# Mutating an antibody Fv against the Rubisco small subunit

The target was the ribulose bisphosphate carboxylase small subunit from Cyanidioschyzon merolae.

Target sequence: MRVTQGTFCYLPDLTDEQIRKQIQYAINQGWAVSVEYTDDPHPRNSYWEMWGLPLFDVKDPATIMFEVQECRKQFPNHYIKVLAFNSTKGIESTALSFIVNRPANEPGFVLRRIESNDRVQRYQIHSYATEKPEGSRY

Starting Fv, with VH and VL each numbered sequentially: VH: QVQLVQSGAEVKKPGASVKVSCKAFGYTFTDYTIHWVRQAPGQGLEWVGWIYPKDDKTRYAQKFQGRVTMTRDTSISTAYMELSRLRSDDTAVYYCARNLGRSSSNAIAYWGQGTMVTVSS VL: DIQMTQSPSSVSASVGDRVTIACQASQSIYIYLNWYQQRPGKAPQLLIYKISTLQSGVPSRFSGSGSGTDFTLTINSLQPEDFATYYCQQGSPTTSTFGGGTKLEIK

Co-folded model of the target and the binder:
């Protein structure tokens, strides 16, 4: 069962058991798996940092879970995602992507300041889509 | 047959930079990580970093962060390592080397012949 | 960075002996432990990866074991070509670290 989750999804975060099931699904498809992190959760941010090399030909979800746990230890205040992609010739688009870590004080909603002539600062919550189409960077 | 051929020996003065090349043969260059590993005379192996040629991503050992830059030119299947602000203790043989496979471990199976870099005043 | 500590730093042994080399990581490194052989004047050669899997062409007298932080390379019935320096390496997808090396010398 495929789950795709944006940075600011308002649903409860996946448990590690649920994360493992998603990873198992990706492994069963033969997809490569990558762990990425950022402190900029904006949906237009296509420049997430790689935690490490993409993991090809993984047979055991424990391999991915180990990397997730190590990334969480290093970057506890970052958004961390797992993404999987079909590494077959000519196809390198993201097949699934989901969040495995959110900061405790989540800066993921954006407060937009609205200035007015009365000098009152107002804030909007900038909500994020749970999915973003791939392909465009600029 | 996988083969990595490195550029020739270099002699540099302290404060200079060096750029070592590593040309790859016998495999799809973009599919495999290239590591750089150095060995000072009489000393052990020291990992400098890796580059993933497909997307130009790199990772450096903390000791070299800020002084090393790894790049590649996929049109000629060549990786590069540039080390700046050289010191006498940077004198070493510098190896480029490729991962065994595309798997989740960085076992380093195929090694270049090494490039001696000597830093002396 | 993860520290890798090898022991002993050198070993003297005779042809036919059994030799054991230890490697300890400063934290758990999962299955990412590899072993290398380096003969004088040559580049290192991969012997064992993922703790215990022999690289193609490596004789069965070599074996690796261990888990977590403590790992062992064993050479059964030493041959003349086995006198070299041996390195462990943690080879996670993120970073890598070599041990200090163990020089195996003929007695």
């Amino acid at each position: 069962m495929r789950v795709t989750q944006g940075t600011f999804c308002y649903l409860p975060d996946l448990t590690d058991e649920q994360i493992r099931k998603q990873i198992q699904y990706a492994i069963n498809q033969g997809w490569a798996v990558s762990v990425e992190y950022t402190d900029d959760p904006h949906p237009r941010n296509s420049y997430w940092e790689m935690w490490g090399l993409p993991l090809f030909d993984v047979k055991d979800p424990a391999t991915i879970m180990f990397e997730v746990q190590e990334c969480r230890k290093q970057f506890p205040n970052h958004y961390i995602k797992v993404l999987a992609f079909n590494s077959t010739k000519g196809i390198e688009s993201t097949a699934l992507s989901f969040i495995v870590n959110r900061p405790a004080n989540e800066p993921g909603f954006v407060l937009r300041r609205i200035e007015s002539n009365d000098r009152v600062q107002r804030y909007q919550i900038h909500s994020y889509a749970t999915e973003k189409p791939e392909g465009s960077r600029y | 047959q996988v083969q990595l051929v490195q550029s020739g020996a270099e002699v540099k003065k302290p404060g200079a930079s060096v750029k070592v090349s590593c040309k790859a043969f016998g495999y799809t260059f973009t599919d495999y990580t290239i590591h750089w590993v150095r060995q000072a005379p009489g000393q052990g192996l020291e990992w400098v970093g890796w580059i993933y040629p497909k997307d130009d991503k790199t990772r450096y050992a903390q000791k070299f962060q800020g002084r090393v830059t790894m790049t590649r030119d996929t049109s000629i299947s060549t990786a590069y390592m540039e080390l700046s602000r050289l010191r006498s203790d940077d004198t070493a043989v510098y190896y480029c080397a490729r991962n065994l496979g595309r798997s989740s471990s960085n076992a380093i199976a195929y090694w270049g012949q090494g490039t001696m870099v000597t830093v002396s005043s | 960075d993860i520290q890798m500590t090898q022991s002993p730093s050198s070993v003297s042994a005779s042809v036919g002996d059994r030799v054991t080399i230890a490697c300890q990581a400063s934290q758990s490194i999962y299955i990412y432990l590899n072993w290398y052989q380096q003969r004088p004047g040559k580049a290192p050669q991969l012997l064992i990866y993922k703790i215990s899997t022999l690289q193609s062409g490596v004789p069965s007298r070599f074996s690796g074991s261990g888990s977590g932080t403590d790992f062992t390379l064993t050479i059964n019935s030493l041959q003349p070509e086995d006198f070299a320096t041996y390195y462990c390496q943690q080879g996670s997808p993120t970073t890598s670290t070599f041990g200090g090396g163990t020089k195996l010398e003929i007695k």

All structures and outcomes described here were predicted by computation, and none was measured in an experiment.

## Round 1

VH p.Trp50Tyr, p.Tyr52Met and p.Arg102Leu together made computed binding go down sharply relative to the starting design, the first reference. VH Trp50 had rested against target Leu53, VH Tyr52 against target Leu53 and Pro54, and VH Arg102 against target Phe56. The mutant could not be placed reliably, so its contacts were unknown. Reducing the aromatic cover over this hydrophobic loop may have hurt, but no single mutation could be blamed.

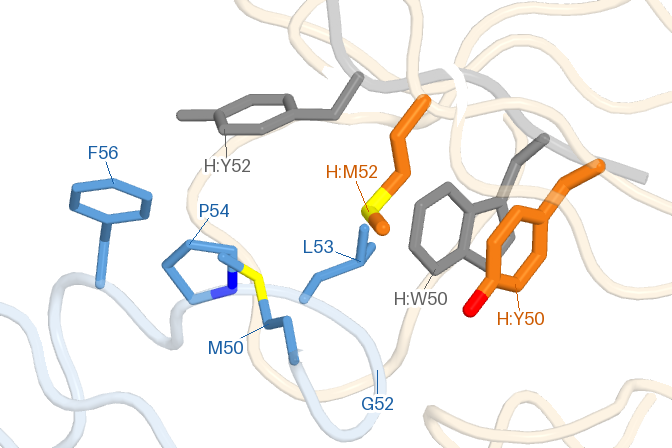
VH p.Tyr52Met and p.Trp50Tyr near target Leu53, Pro54 and Phe56, with old side chains gray, new ones orange and target residues blue. Here and below, any dashes link polar atoms that lie close in one sampled model; the text goes by what most predictions agree on, which may be fewer bonds.

## Round 2

A variant with VH p.Thr33Trp, p.Arg59Gln, p.Arg102Ile and p.Ser103Ala greatly underperformed the reference in silico. Beforehand, VH Thr33 had touched target Leu53, and VH Arg59 had hydrogen-bonded to the backbone of target Met50 and Trp51. VH Arg102 had lain against target Phe56, which VH Ser103 only grazed. No trustworthy complex emerged. Tryptophan may have crowded the loop, or the shorter glutamine may have fallen short of its backbone.

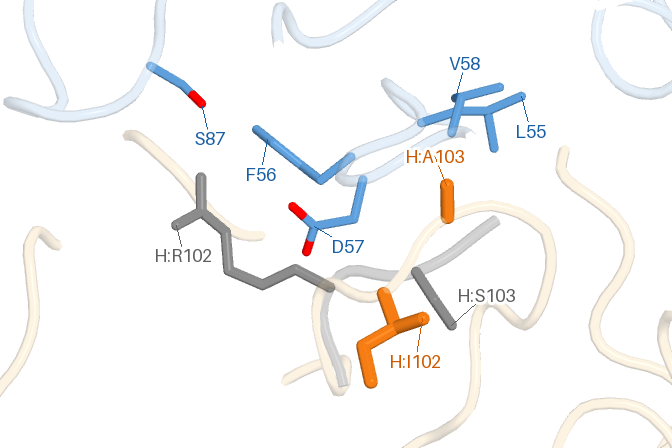
VH p.Ser103Ala and p.Arg102Ile beside target Leu55, Phe56 and Asp57.

## Round 3

With VH p.Lys57Arg alone, predicted affinity increased, and this design became the reference. The lysine had contacted target Met50. Arginine kept that contact, reached target Pro54 and hydrogen-bonded to the backbone of target Gly52. Both side chains are positive, so the gain probably came from the reach and hydrogen-bonding capacity of the broad guanidinium group.

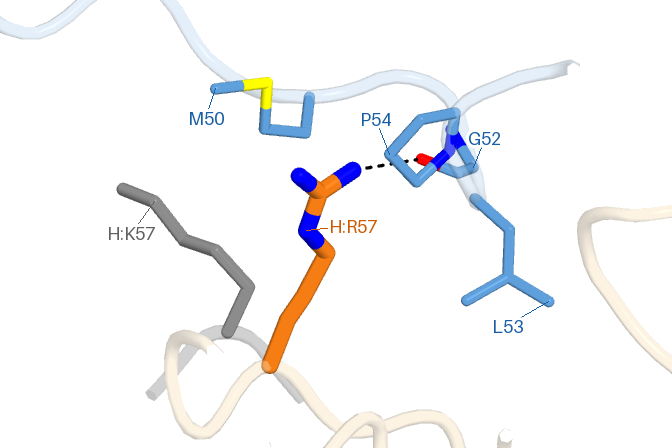
VH p.Lys57Arg with target Met50, Gly52, Leu53 and Pro54.

## Round 4

VL p.Tyr30Phe left computed binding about level and was not kept. Removing the hydroxyl removed the hydrogen bonds to target Thr63, while the phenylalanine ring sat against Ala62, Thr63 and Phe66 of the target helix. The ring therefore seemed to supply most of this position's value. A hydrogen bond can add little when water would serve its partners equally well.

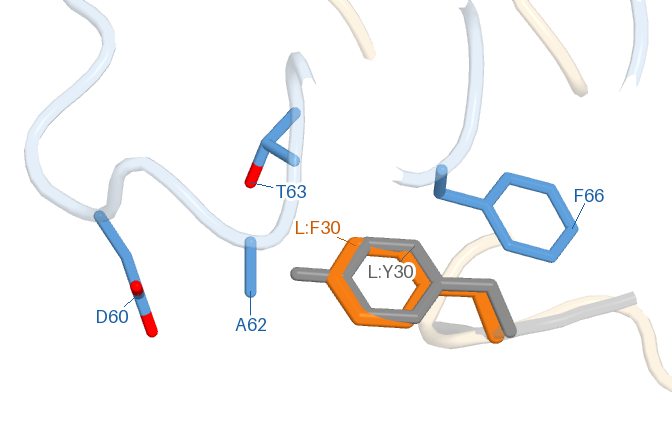
VL p.Tyr30Phe beside target Ala62, Thr63 and Phe66.

## Round 5

VH p.Arg57Asn, p.Ser103Asp and p.Ser104Pro were combined with VL p.Thr94Val. The modelled interface improved slightly, and all four mutations entered the reference.

VH Ser104 had contacted target Leu55, whereas proline also reached target Val58 and Thr63, its nonpolar ring plausibly suiting this largely hydrophobic patch. VL Val94 preserved the contact with target Trp51, and VH Asp103 only brushed target Phe56 and Asp57. VH Asn57 gave up arginine's hydrogen bond and most of its packing, which may have offset gains elsewhere.

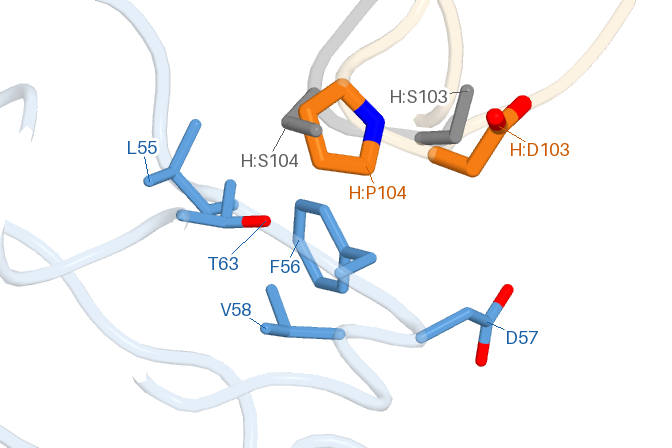
VH p.Ser104Pro and p.Ser103Asp with target Leu55, Phe56, Asp57, Val58 and Thr63.

## Round 6

After VH p.Asn57Lys, p.Arg102Pro and p.Pro104Ser plus VL p.Pro93Met, predicted affinity decreased steeply. The replaced residues included VH Arg102 on target Phe56 and VH Pro104 on the patch around target Leu55. VL Pro93 had nestled against target Leu55 and Glu67, its backbone hydrogen-bonded to that of target Leu53. The mutant's position was too uncertain to read. Because proline restricts the backbone, adding or removing it may have reshaped both CDR3 loops.

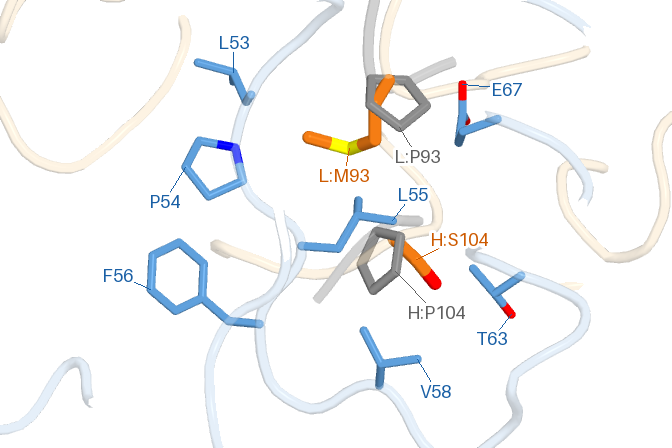
VL p.Pro93Met and VH p.Pro104Ser near target Leu53, Leu55, Val58, Thr63 and Glu67.

## Round 7

VH p.Asn106Thr underperformed in silico and was set aside. Asparagine had lightly touched target Leu53, while threonine made no lasting contact. VH Tyr52 shifted from target Pro54 to Phe56, VH Pro104 exchanged target Thr63 for Leu53, and VH Arg102 gained a salt bridge to target Asp57. These mixed changes did not clearly explain the decline.

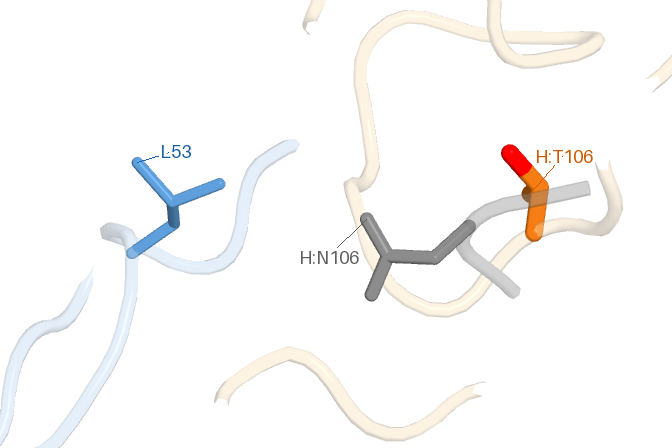
VH p.Asn106Thr beside target Leu53.

## Round 8

With VH p.Asp55Ile, p.Asn57Lys and p.Pro104Ser, the modelled interface deteriorated. The new isoleucine and lysine both leaned on target Met50, but serine only skimmed target Leu55 and Thr63, where proline had fitted closely. VH Thr33 lost target Leu53, VH Tyr52 moved from target Pro54 to Phe56, and VH Arg59 lost its bond to the target Met50 backbone. Extra packing on that methionine apparently could not repay these losses.

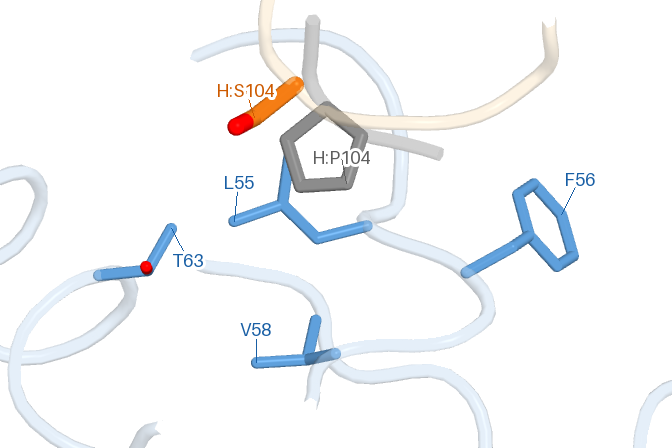
VH p.Pro104Ser with target Leu55, Phe56, Val58 and Thr63.

## Round 9

VL p.Ser28Ile left predicted affinity essentially unchanged, so the reference stood. Serine and isoleucine alike made only glancing contact with target Phe66. The added hydrophobic surface presumably remained too exposed to contribute.

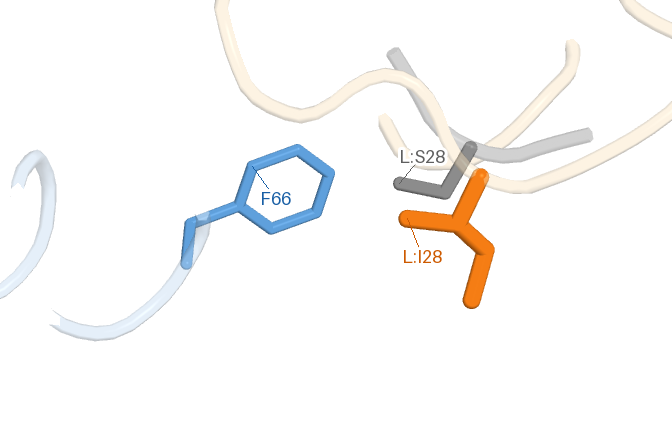
VL p.Ser28Ile near target Phe66.

## Round 10

VL p.Pro93Phe alone sent computed binding far down. Proline had combined a backbone hydrogen bond to target Leu53 with packing against target Leu55 and Glu67, and the mutant yielded no dependable arrangement. A large aromatic ring probably did not fit where the backbones approached so closely, although losing proline's rigidity may also have mattered.

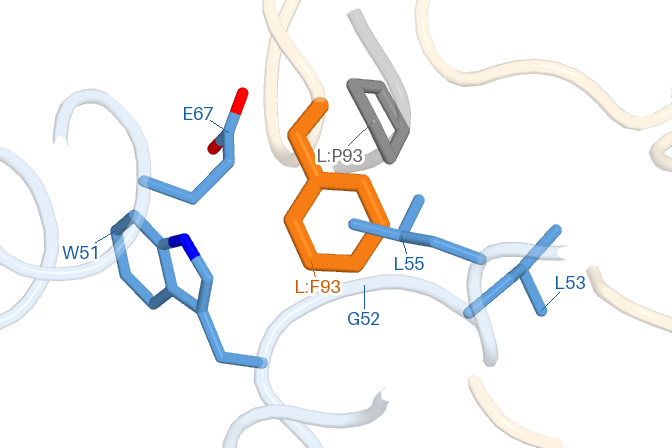
VL p.Pro93Phe with target Trp51, Leu53, Leu55 and Glu67.

## Round 11

VH p.Lys54Tyr and p.Pro104Phe accompanied VL p.Pro93Asn and p.Val94Asn, and the modelled interface deteriorated severely. VH Tyr54 lacked the lysine's salt bridge to target Glu92, and VH Phe104 found no stable partner. VL Asn93 still contacted target Leu55 and hydrogen-bonded to target Leu53 and Glu67, while VL Asn94 stayed on target Trp51.

Unmutated residues suffered too: VH Thr33 lost target Leu53, VH Tyr52 lost target Pro54, and VH Arg59 lost its bond to target Trp51. A new backbone bond between VH Arg102 and target Phe56 evidently did not compensate.

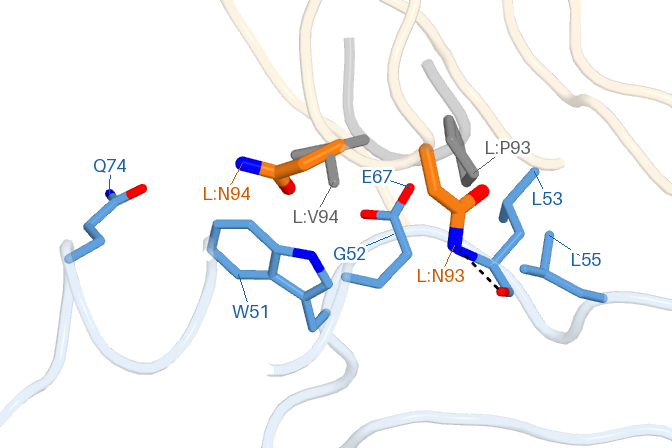
VL p.Pro93Asn and p.Val94Asn near target Trp51, Gly52, Leu53, Leu55 and Glu67.

## Round 12

The combination of VH p.Ser105Phe, p.Asn106Thr and p.Ala107Gly outperformed the reference in silico and replaced it. VH Ser105 had made no consistent contact, whereas phenylalanine settled against target Leu55. Nearby, VH Asp103 gained packing with target Leu55 and Phe56 and a hydrogen bond to the latter's backbone, although VH Pro104 lost target Thr63.

Neither VH Thr106 nor VH Gly107 engaged the target steadily, and the threonine had been unfavorable alone in round 7. Burying the leucine under an aromatic ring was a plausible source of the gain, but glycine's flexibility could also have helped the loop settle.

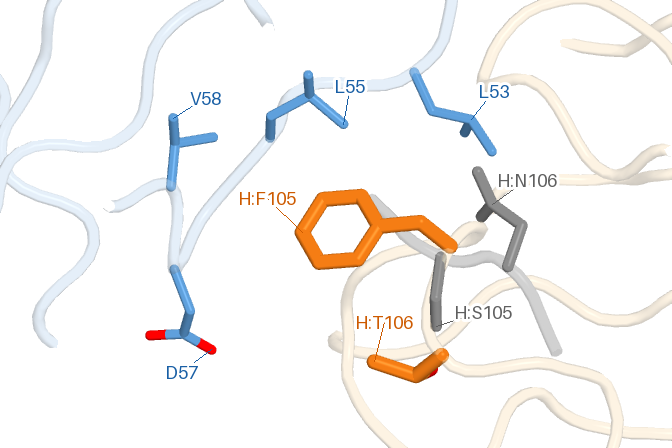
VH p.Ser105Phe and p.Asn106Thr with target Leu53, Leu55, Asp57 and Val58.

## Round 13

VH p.Trp50Met and p.Lys54Tyr, together with VL p.Ser28Tyr, decreased predicted affinity. VH Met50 still touched target Leu53, and VL Tyr28 now lay against target Phe66. VH Tyr54, however, replaced the salt bridge to target Glu92 with a hydrogen bond, and VH Arg59 lost its bonds to the backbone of target Met50 and Trp51. These polar losses may have outweighed the new packing.

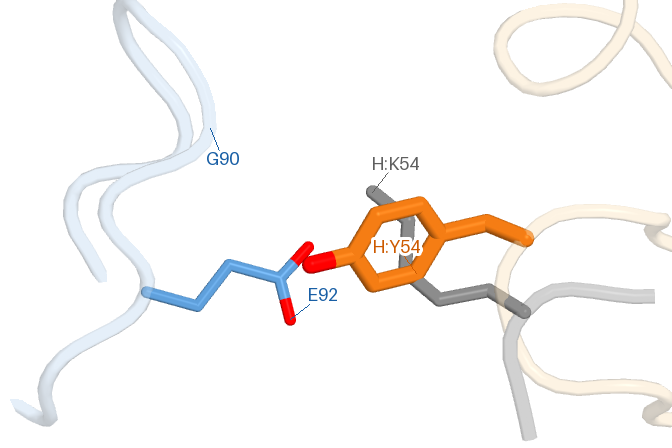
VH p.Lys54Tyr beside target Gly90 and Glu92.

## Round 14

With only VH p.Arg59Val, computed binding went down drastically. Arginine had hydrogen-bonded to the backbone of target Met50 and Trp51, which a short, nonpolar valine side chain cannot do. No reliable placement was found for the mutant, suggesting that this arginine helped anchor the Fv.

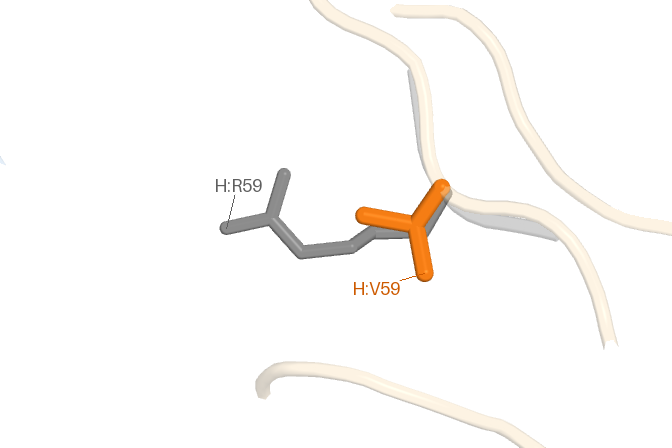
VH p.Arg59Val, with the earlier binder superimposed on the new pose.

## Round 15

VL p.Ile29Tyr underperformed the reference in silico. Both residues merely grazed target Phe66, so the effect was probably indirect, perhaps through the larger ring disturbing CDR-L1. VL Gln27 lost its hydrogen bond to target Glu70 and VH Pro104 lost target Leu53, while VH Arg102 and Phe105 gained contacts with target Ser87 and Val58, respectively.

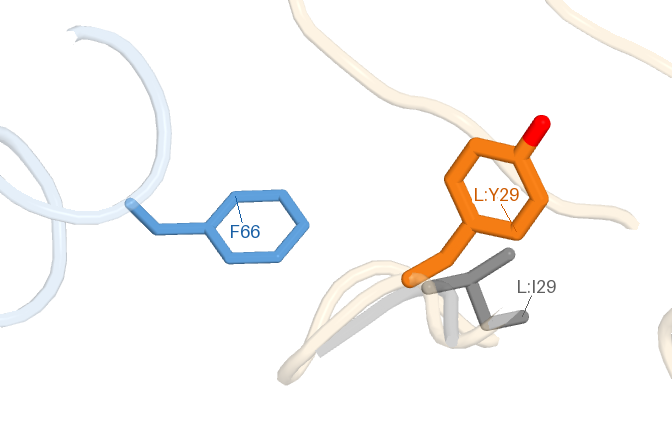
VL p.Ile29Tyr near target Phe66.

## Round 16

VH p.Lys54Gly, p.Asn57Arg and p.Phe105Gln were joined by VL p.Gly91Leu. The modelled interface deteriorated, and the reference was retained.

VH Arg57 recovered its round 3 contacts and added a hydrogen bond to target Ser34. However, VH Gly54 forfeited the salt bridge to target Glu92, and VH Gln105 engaged target Thr63 instead of Leu55. VH Arg59 and Asp103 also lost bonds to the backbone of target Met50 and Phe56, respectively, and VL Leu91 stayed off the target. Any benefit from the new arginine was apparently outweighed.

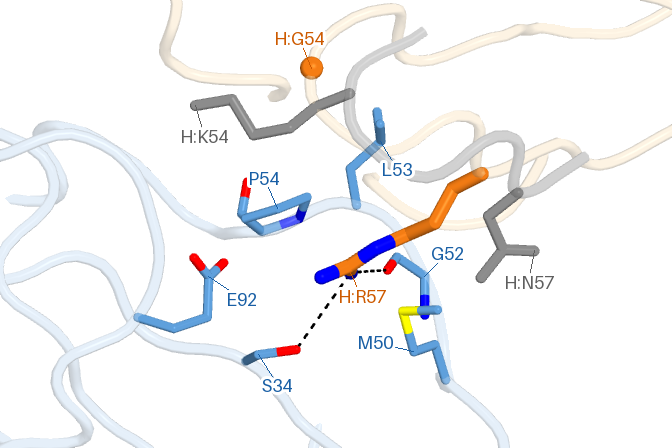
VH p.Asn57Arg and p.Lys54Gly with target Ser34, Met50, Gly52, Pro54 and Glu92.

## The resulting design

The round 12 design was the best overall and far outperformed the start in silico. It carried VH p.Lys57Asn, p.Ser103Asp, p.Ser104Pro, p.Ser105Phe, p.Asn106Thr and p.Ala107Gly, plus VL p.Thr94Val, and its interface was predicted with confidence.

Final sequences: VH: QVQLVQSGAEVKKPGASVKVSCKAFGYTFTDYTIHWVRQAPGQGLEWVGWIYPKDDNTRYAQKFQGRVTMTRDTSISTAYMELSRLRSDDTAVYYCARNLGRDPFTGIAYWGQGTMVTVSS VL: DIQMTQSPSSVSASVGDRVTIACQASQSIYIYLNWYQQRPGKAPQLLIYKISTLQSGVPSRFSGSGSGTDFTLTINSLQPEDFATYYCQQGSPVTSTFGGGTKLEIK

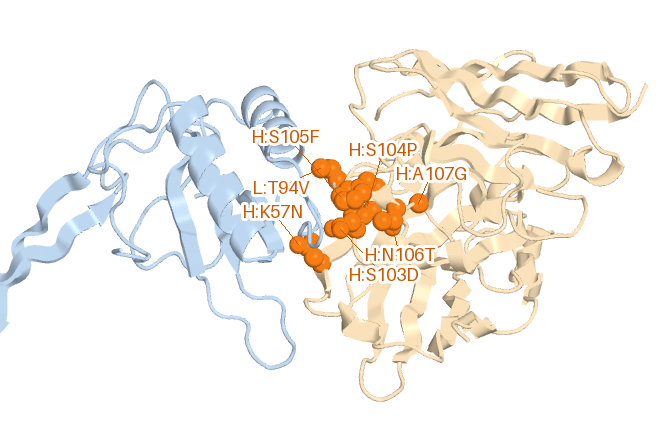
The whole final complex, with the target pale blue, the binder pale orange and side chains that differ from the start as orange spheres.

## What this target wants from a binder

The predictions favored close, largely nonpolar cover over the target loop from Met50 to Phe56. VH Thr33, Trp50 and Tyr52 gathered around target Leu53, VH Pro104 and Phe105 covered target Leu55, VH Arg102 lay on target Phe56, and VL Val94 met target Trp51. Evidence for these choices came from contacts and combined mutations. On the target helix, VL Tyr30 and Tyr32 supplied aromatic rings, with the hydroxyl at VL 30 apparently dispensable.

The favored designs also hydrogen-bonded to the target loop's backbone, through VH Arg59, VL Pro93 and eventually VH Asp103. Single mutations argued most strongly for keeping a long hydrogen-bond donor at VH 59 and a compact proline at VL 93. Arginine was preferred to lysine at VH 57, although the best design had asparagine. A positive charge at VH 54, facing target Glu92, looked useful but was never tested alone.

The predictions disfavored shortening VH Arg59 and placing bulky rings at VL 93 or VL 29, and gave no reward for isoleucine at the peripheral VL 28. Added packing repeatedly failed to raise computed binding when VH Arg59 lost part of its hold on the target backbone.